The binder covers a face of a bacterial acylphosphatase-like domain-containing protein where a helix lies beside the strands of a sheet. The helix is rich in aspartates, and hydrophobic side chains line the seam between helix and strands. The 94-residue minibinder meets this face with its second and third helices and the loop joining them.

Target sequence: MNKCLRITMKATFPDNFLIVFIQKQAKKFDLEGTAQLDDKDPKMIKIAVCGKGDSLDDFIDAIYSGTKGFELHDLEIEPFLKEKEYRQVFRIIE

Starting binder: MSLEERVREVIERYKRNRDASIRFLIIYFRNVIEFSKSDWWDVESRIRFLRRRLRFLKRRLAATPDSDEELRSILRLHIEYLESELREAERRAR

A model of the two together, with the target as the first chain:
Amino acid sequence: MNKCLRITMKATFPDNFLIVFIQKQAKKFDLEGTAQLDDKDPKMIKIAVCGKGDSLDDFIDAIYSGTKGFELHDLEIEPFLKEKEYRQVFRIIE
Amino acid sequence: MSLEERVREVIERYKRNRDASIRFLIIYFRNVIEFSKSDWWDVESRIRFLRRRLRFLKRRLAATPDSDEELRSILRLHIEYLESELREAERRAR
Repeated sequence: MNKCLRITMKATFPDNFLIVFIQKQAKKFDLEGTAQLDDKDPKMIKIAVCGKGDSLDDFIDAIYSGTKGFELHDLEIEPFLKEKEYRQVFRIIE
Repeated sequence: MSLEERVREVIERYKRNRDASIRFLIIYFRNVIEFSKSDWWDVESRIRFLRRRLRFLKRRLAATPDSDEELRSILRLHIEYLESELREAERRAR
């Protein structure tokens, strides 16, 4: 059974952060889902991520550790049970 | 005042604090408390999660200068809270 998180993040981040960091970490931990910038707030990132619970915890740890140029302003995590098929890939939505 | 009430009071007091280290920890701790209480976890995965969060906070405390009494006080309170939660979770697992 796959567990899922809906993550809303407000932050300062470097160029290509969603691809270079978020997608990279999700692939590293064998997670599927999506990430996108909010349509209205360019500092807000919305993530839906699913996988094993321990892998999700590792993913969250990676976010807290961050990368150069990343400063977390706010983070909200909402657990949910998987309703969508993400086809075992983590995609960035533009 | 209960331990949980003390923790929530500290979160409210510091959530808009200008010190980046304090603000980061408040974001971290608020999310840990809320996430740990969801019914997303089974017994064993919740115990592993709490242990990992305690390890993170204890390392952060060890790395915090003794002269930074305010930050150390915040860390100690949150460590105390999570240790209480962990002991309760471990008791229920027996």

Every structure and binding outcome here is computed; none is measured. Each candidate is compared with the working design, the best so far. Mutations are always in the binder, and the partners they touch belong to the target.

The first candidate is Arg59Ser, at a helix 3 position with no steady target contact. Should it be adopted, the target is predicted to be held about equally tightly. Serine finds no partner either, which probably explains the indifference, and arginine stays.

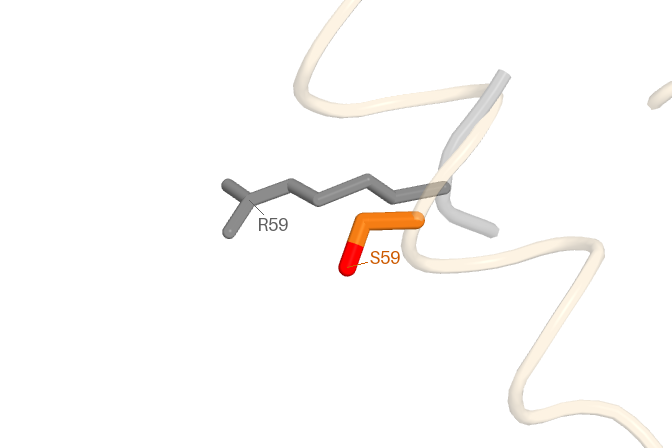
Arg59Ser, with no target residue near enough to draw; close-ups show old side chains in gray, new ones in orange and target residues in blue. Only one of the repeated predictions is pictured each time, with dashes for its possible hydrogen bonds; the discussion ignores those that don't recur across predictions.

Ile27Leu comes with Arg48Gln. Ile27, in helix 2, rests against the target's His73, while Arg48, in helix 3, forms a salt bridge with Asp54. The computed verdict is detrimental, and no reliable pose emerges. Glutamine lacks the charge for that bridge and leucine branches differently from isoleucine, so either could be responsible.

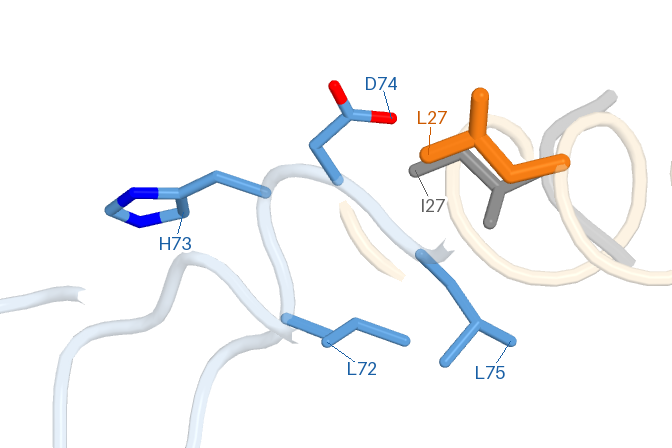
Ile27Leu beside target Leu72, His73, Asp74 and Leu75.

Asp42Val replaces a loop residue that only grazes the target's Lys3. Relative to the working design, it weakens the predicted association and leaves the pose uncertain. So faint a contact hardly explains this; aspartate may help shape the loop.

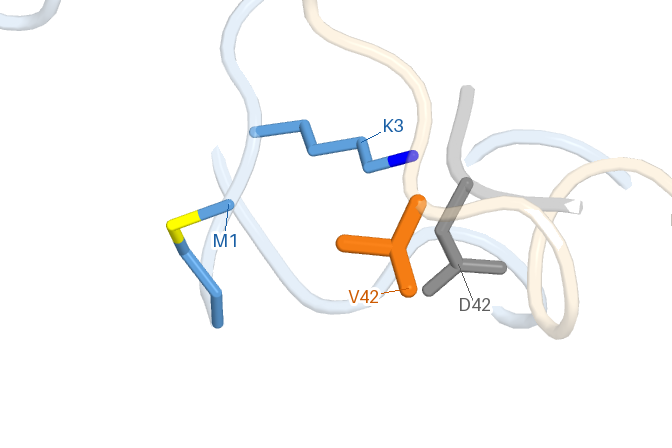
Asp42Val near target Met1 and Lys3.

Asn31Thr is paired with Trp40Val. Asn31, in helix 2, hydrogen-bonds to the backbone of target Leu75. Trp40, in the loop, bonds through its backbone to Lys3 and lies against Lys3, Leu5, Gly53, Leu56 and Pro79. With both adopted, the target should be held more tightly in the model, and this becomes the working design.

Thr31 keeps the hydrogen bond and adds contact with Ile77, while Val40 moves to Pro79, Phe80 and Leu81. The binder's Trp41 now reaches Cys4, Leu5 and Leu56, although its Arg52 loses a bridge to Asp57. Repacking of the loop and threonine's methyl group are both plausible contributors.

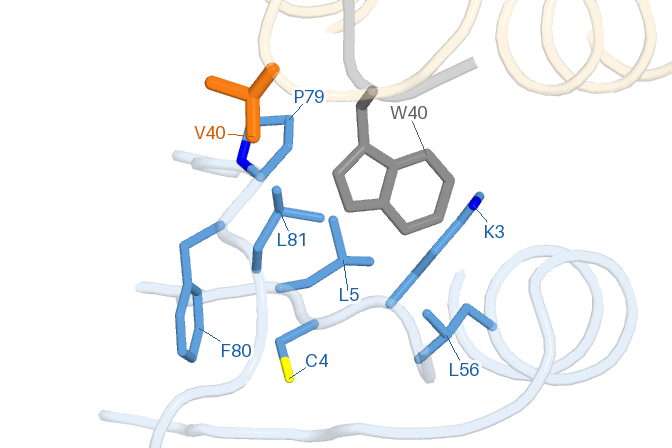
Trp40Val among target Lys3, Leu5, Leu56, Pro79, Phe80 and Leu81.

Arg30Lys alters a helix 2 residue that pairs with the target's Asp74. The calculation judges it inconsequential, and it is not kept. Lysine makes the same salt bridge, suggesting that either positive side chain serves.

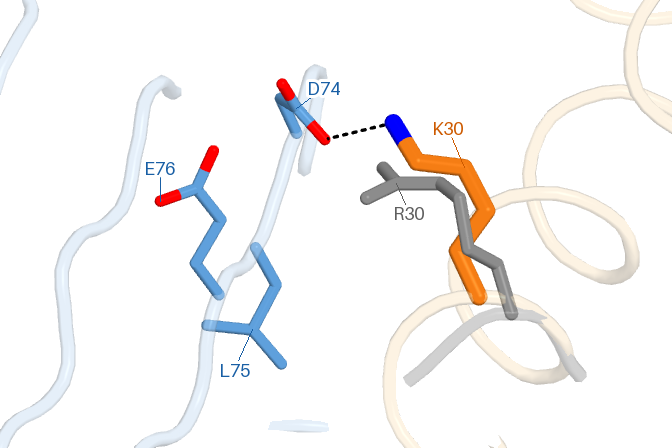
Arg30Lys beside target Asp74, Leu75 and Glu76.

Next come Arg23Glu and Trp41Tyr. Arg23, in helix 2, bridges to target Glu71, and Trp41 covers Lys3, Cys4, Leu5, Leu56 and Pro79. Against the working design, the pair greatly weakens the predicted association, with no dependable pose. Glutamate would repel Glu71, and tyrosine offers a smaller, more polar ring; their effects cannot be separated.

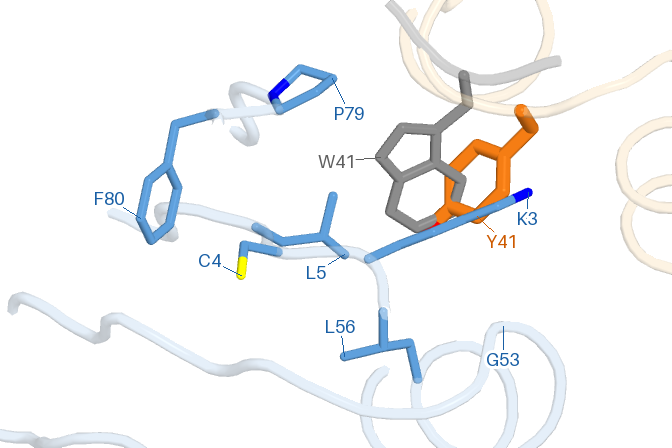
Trp41Tyr among target Lys3, Cys4, Leu5, Leu56 and Pro79.

Phe35Leu changes a helix 2 residue that leans on the target's Pro79. Should it be adopted, the target is expected to be held far more weakly. The binder cannot be placed confidently, perhaps because leucine supplies less surface than the flat ring.

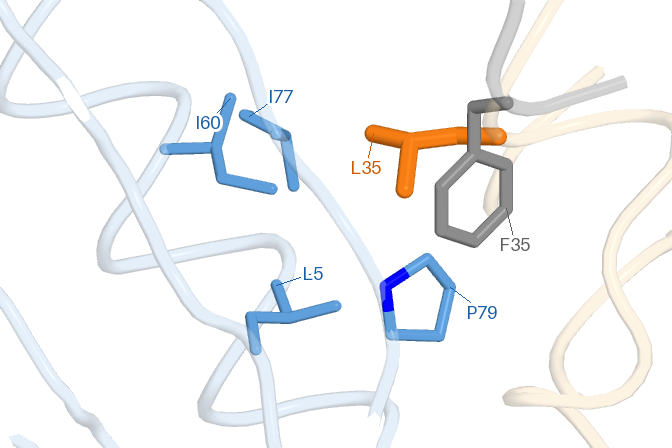
Phe35Leu near target Leu5, Ile60, Ile77 and Pro79.

Arg48Asp and Arg52Ser both lie in helix 3. Arg48 pairs with target Asp54, while Arg52 lies along Asp57 and bridges to Asp58 and Asp61. The modelled verdict is strongly detrimental, without a trustworthy pose. Removing both positive charges and adding a negative one probably suits this acidic helix poorly.

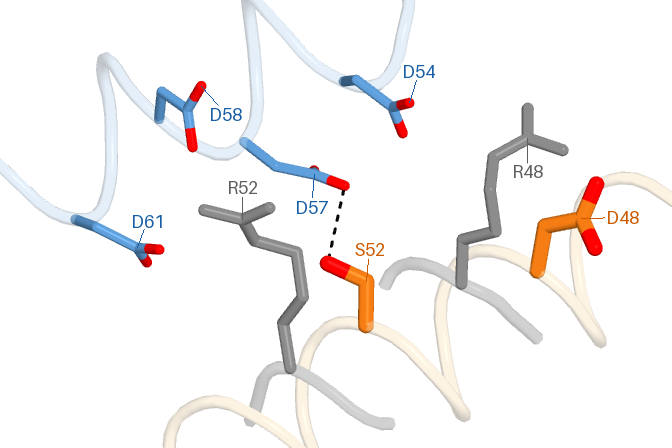
Arg48Asp and Arg52Ser facing target Asp54, Asp57, Asp58 and Asp61.

Ser38Thr adds a methyl group to a loop residue touching the target's Pro79. It strengthens the predicted association and joins the working design. Thr38 still touches Pro79, but its neighbors rearrange: the binder's Phe35 leaves Pro79 and gains Leu56 and Asp57, Thr31 reaches Tyr64, and Val40 releases Pro79 and Phe80. The branched side chain may favor a loop shape that seats Phe35 deeper in the seam.

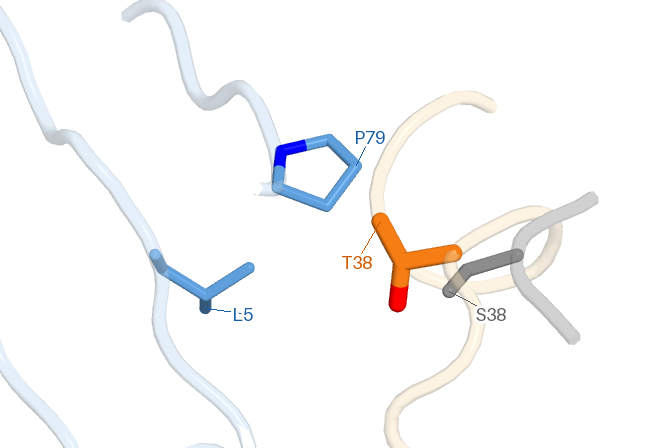
Ser38Thr near target Leu5 and Pro79, with the old binder laid onto the new pose.

Phe35Ser removes the ring that now sits among target Leu5, Leu56, Asp57, Ile60 and Ile77. With this mutation, the predicted hold is far weaker and no convincing pose remains. A small polar side chain would presumably leave this largely hydrophobic pocket unfilled.

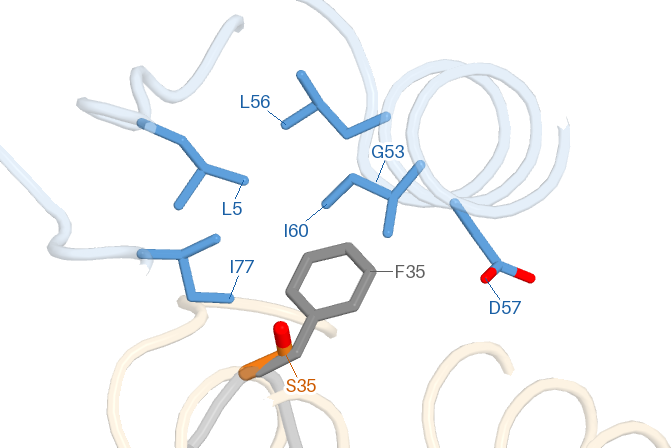
Phe35Ser laid onto the earlier pose, among target Leu5, Leu56, Asp57, Ile60 and Ile77.

Phe35Trp puts a larger ring at the same site, together with Arg52Ile, which replaces an arginine bridging to target Asp57, Asp58 and Asp61. The computed verdict is strongly detrimental, and the pose is unresolved. Tryptophan may crowd the pocket, but isoleucine's inability to form salt bridges could also account for the loss.

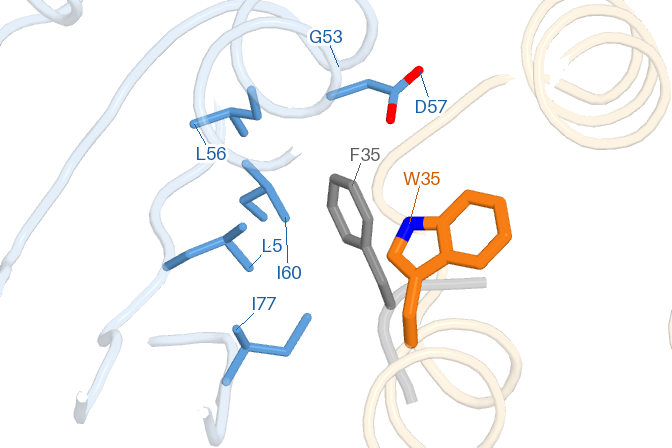
Phe35Trp laid onto the earlier pose, among target Leu5, Leu56, Asp57, Ile60 and Ile77.

Phe35Val swaps the same pocket-filling ring for a short, branched side chain. Relative to the working design, it greatly weakens the predicted association. The pose shifts, leaving Val35 against target Ile77 and Pro79. The binder's Phe24 and Val40 pick up contacts, but its Thr31 loses Tyr64, and Asp39 and Val40 lose Lys3. Valine seems too short to reach into the pocket.

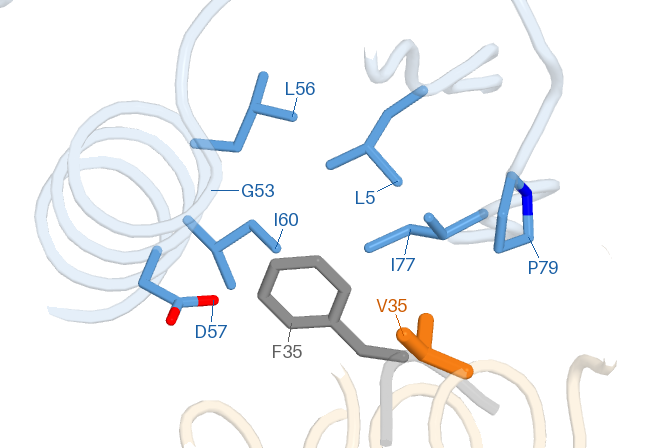
Phe35Val with target Leu5, Leu56, Ile60, Ile77 and Pro79.

Trp41Leu shrinks a loop residue that by now touches only the target's Gly53. Should it be adopted, the target is predicted to be held more tightly, so it is carried forward. Leu41 retains that contact while the binder's Val40 gives it up. Hydrogen bonds appear from binder Thr31 to Tyr64, Glu34 to the Ile77 backbone, and Ser45 to Asp54. Less bulk may let both helices settle into better bonding geometry.

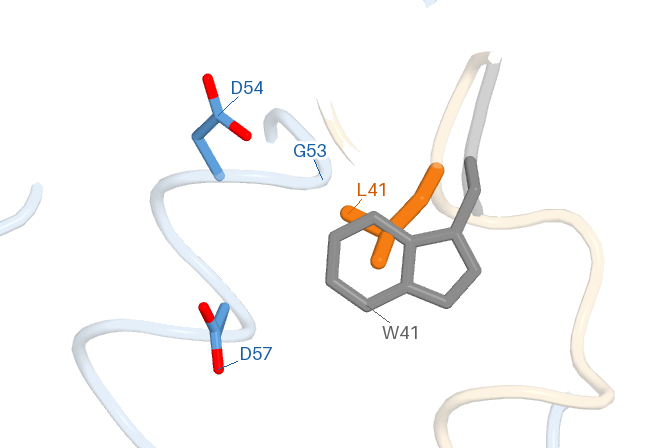
Trp41Leu beside target Gly53, Asp54 and Asp57.

Phe35Leu is now combined with Leu41Glu. Phe35 contacts target Leu5, Leu56, Asp57 and Ile60, and Leu41 covers Gly53. The calculation finds the pair strongly detrimental and yields no reliable pose. Leucine may underfill the pocket, while glutamate brings negative charge near the target's aspartates.

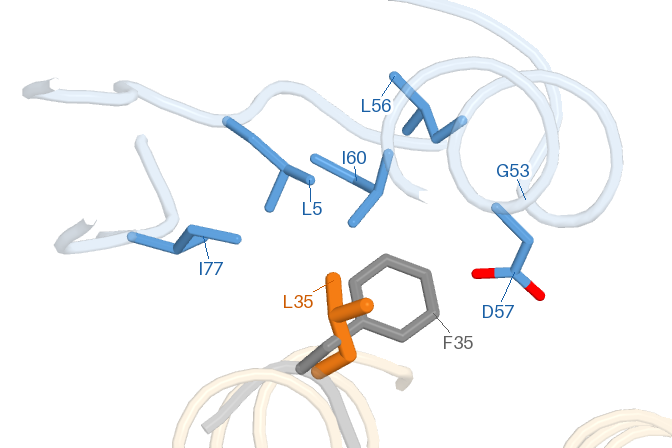
Phe35Leu among target Leu5, Leu56, Asp57 and Ile60.

Arg30Lys returns alongside Phe49Met. Arg30 bridges to target Asp74 and hydrogen-bonds to the Leu75 backbone; Phe49, in helix 3, rests against Asp57. Together they strengthen the predicted association, and both enter the working design.

The new residues preserve those contacts. The binder's Val32 gains Tyr64, and its Arg52 adds a bond to the Asp57 backbone and packing against Asp61. Since Arg30Lys made little difference earlier, flexible methionine may be letting helix 3 settle closer, but it is never tested alone.

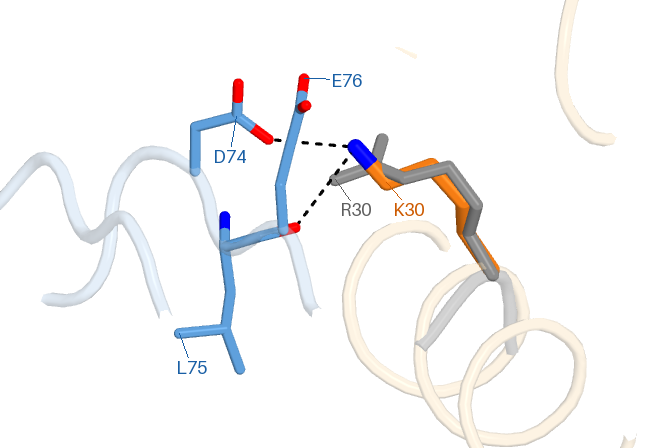
Arg30Lys next to target Asp74, Leu75 and Glu76.

Another candidate joins Phe35Leu to Arg52Lys. Phe35 occupies its pocket, while Arg52 bridges to target Asp57 and Asp58, bonds to the Asp57 backbone and lies against Asp61. With both adopted, the expected hold is weaker. Leu35 merely brushes Leu5 and Asp57, and Lys52 makes salt bridges but no backbone bond. The binder's Lys30 gains a bridge to Glu76, while Val32 loses Tyr64. Looser packing and the missing bond may both matter.

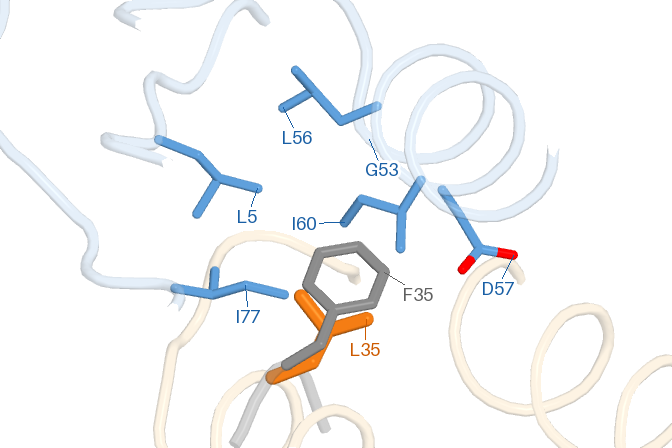
Phe35Leu within reach of target Leu5, Asp57, Ile60 and Ile77.

Arg52Lys alone replaces the same arginine, with its salt bridges and backbone bond. The modelled verdict is detrimental. Lys52 bridges to target Asp57 and Asp61, but the backbone bond is again absent, as is the contact from binder Val32 to Tyr64. Charge alone appears insufficient: arginine's broad guanidinium group can donate hydrogen bonds in more directions. This mutation could thus explain much of the preceding candidate's loss.

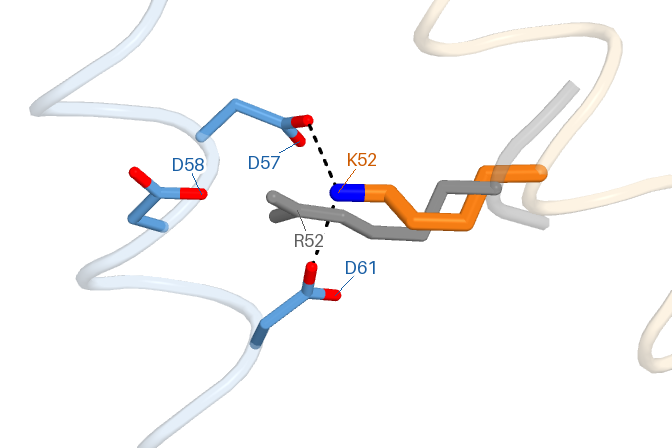
Arg52Lys facing target Asp57, Asp58 and Asp61.

The best design overall carries Arg30Lys, Asn31Thr, Ser38Thr, Trp40Val, Trp41Leu and Phe49Met. Its predicted binding is far better than the starting design's, and its interface is confidently modelled.

Final binder: MSLEERVREVIERYKRNRDASIRFLIIYFKTVIEFSKTDVLDVESRIRMLRRRLRFLKRRLAATPDSDEELRSILRLHIEYLESELREAERRAR

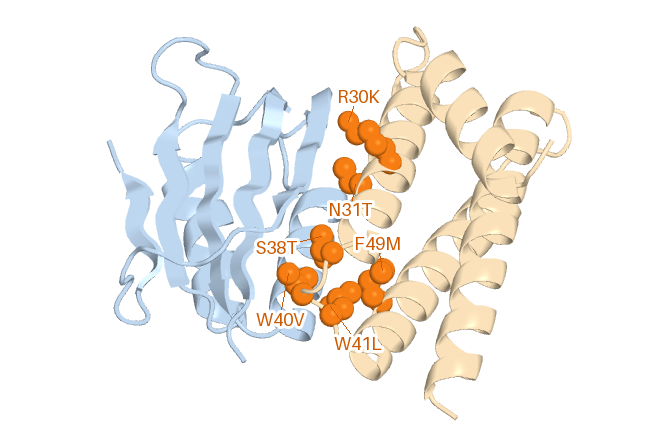
The final complex, with the target pale blue, the binder pale orange and side chains that differ from the start as orange spheres.

The predictions favor phenylalanine at binder position 35, filling the pocket formed by target Leu5, Leu56, Asp57 and Ile60. Facing the acidic helix, they favor arginines at 48, 52 and 53, although only 52 is tested alone and 53 is never varied. Along the target's strand, either lysine or arginine at 30 pairs with Asp74, Ile27 covers His73, and Glu34 bonds to the backbone. The binder's Phe24, Tyr28, Thr31 and Val32 gather around target Tyr64.

In the loop, the models prefer compact side chains with nonpolar surface: threonine at 38, leucine at 41 and, on joint evidence with Thr31, valine at 40. They argue against shrinking Phe35, replacing Arg52 even with lysine, or putting valine at 42. Less certainly, since those mutations come in pairs, they disfavor negative charges facing the target's acidic residues.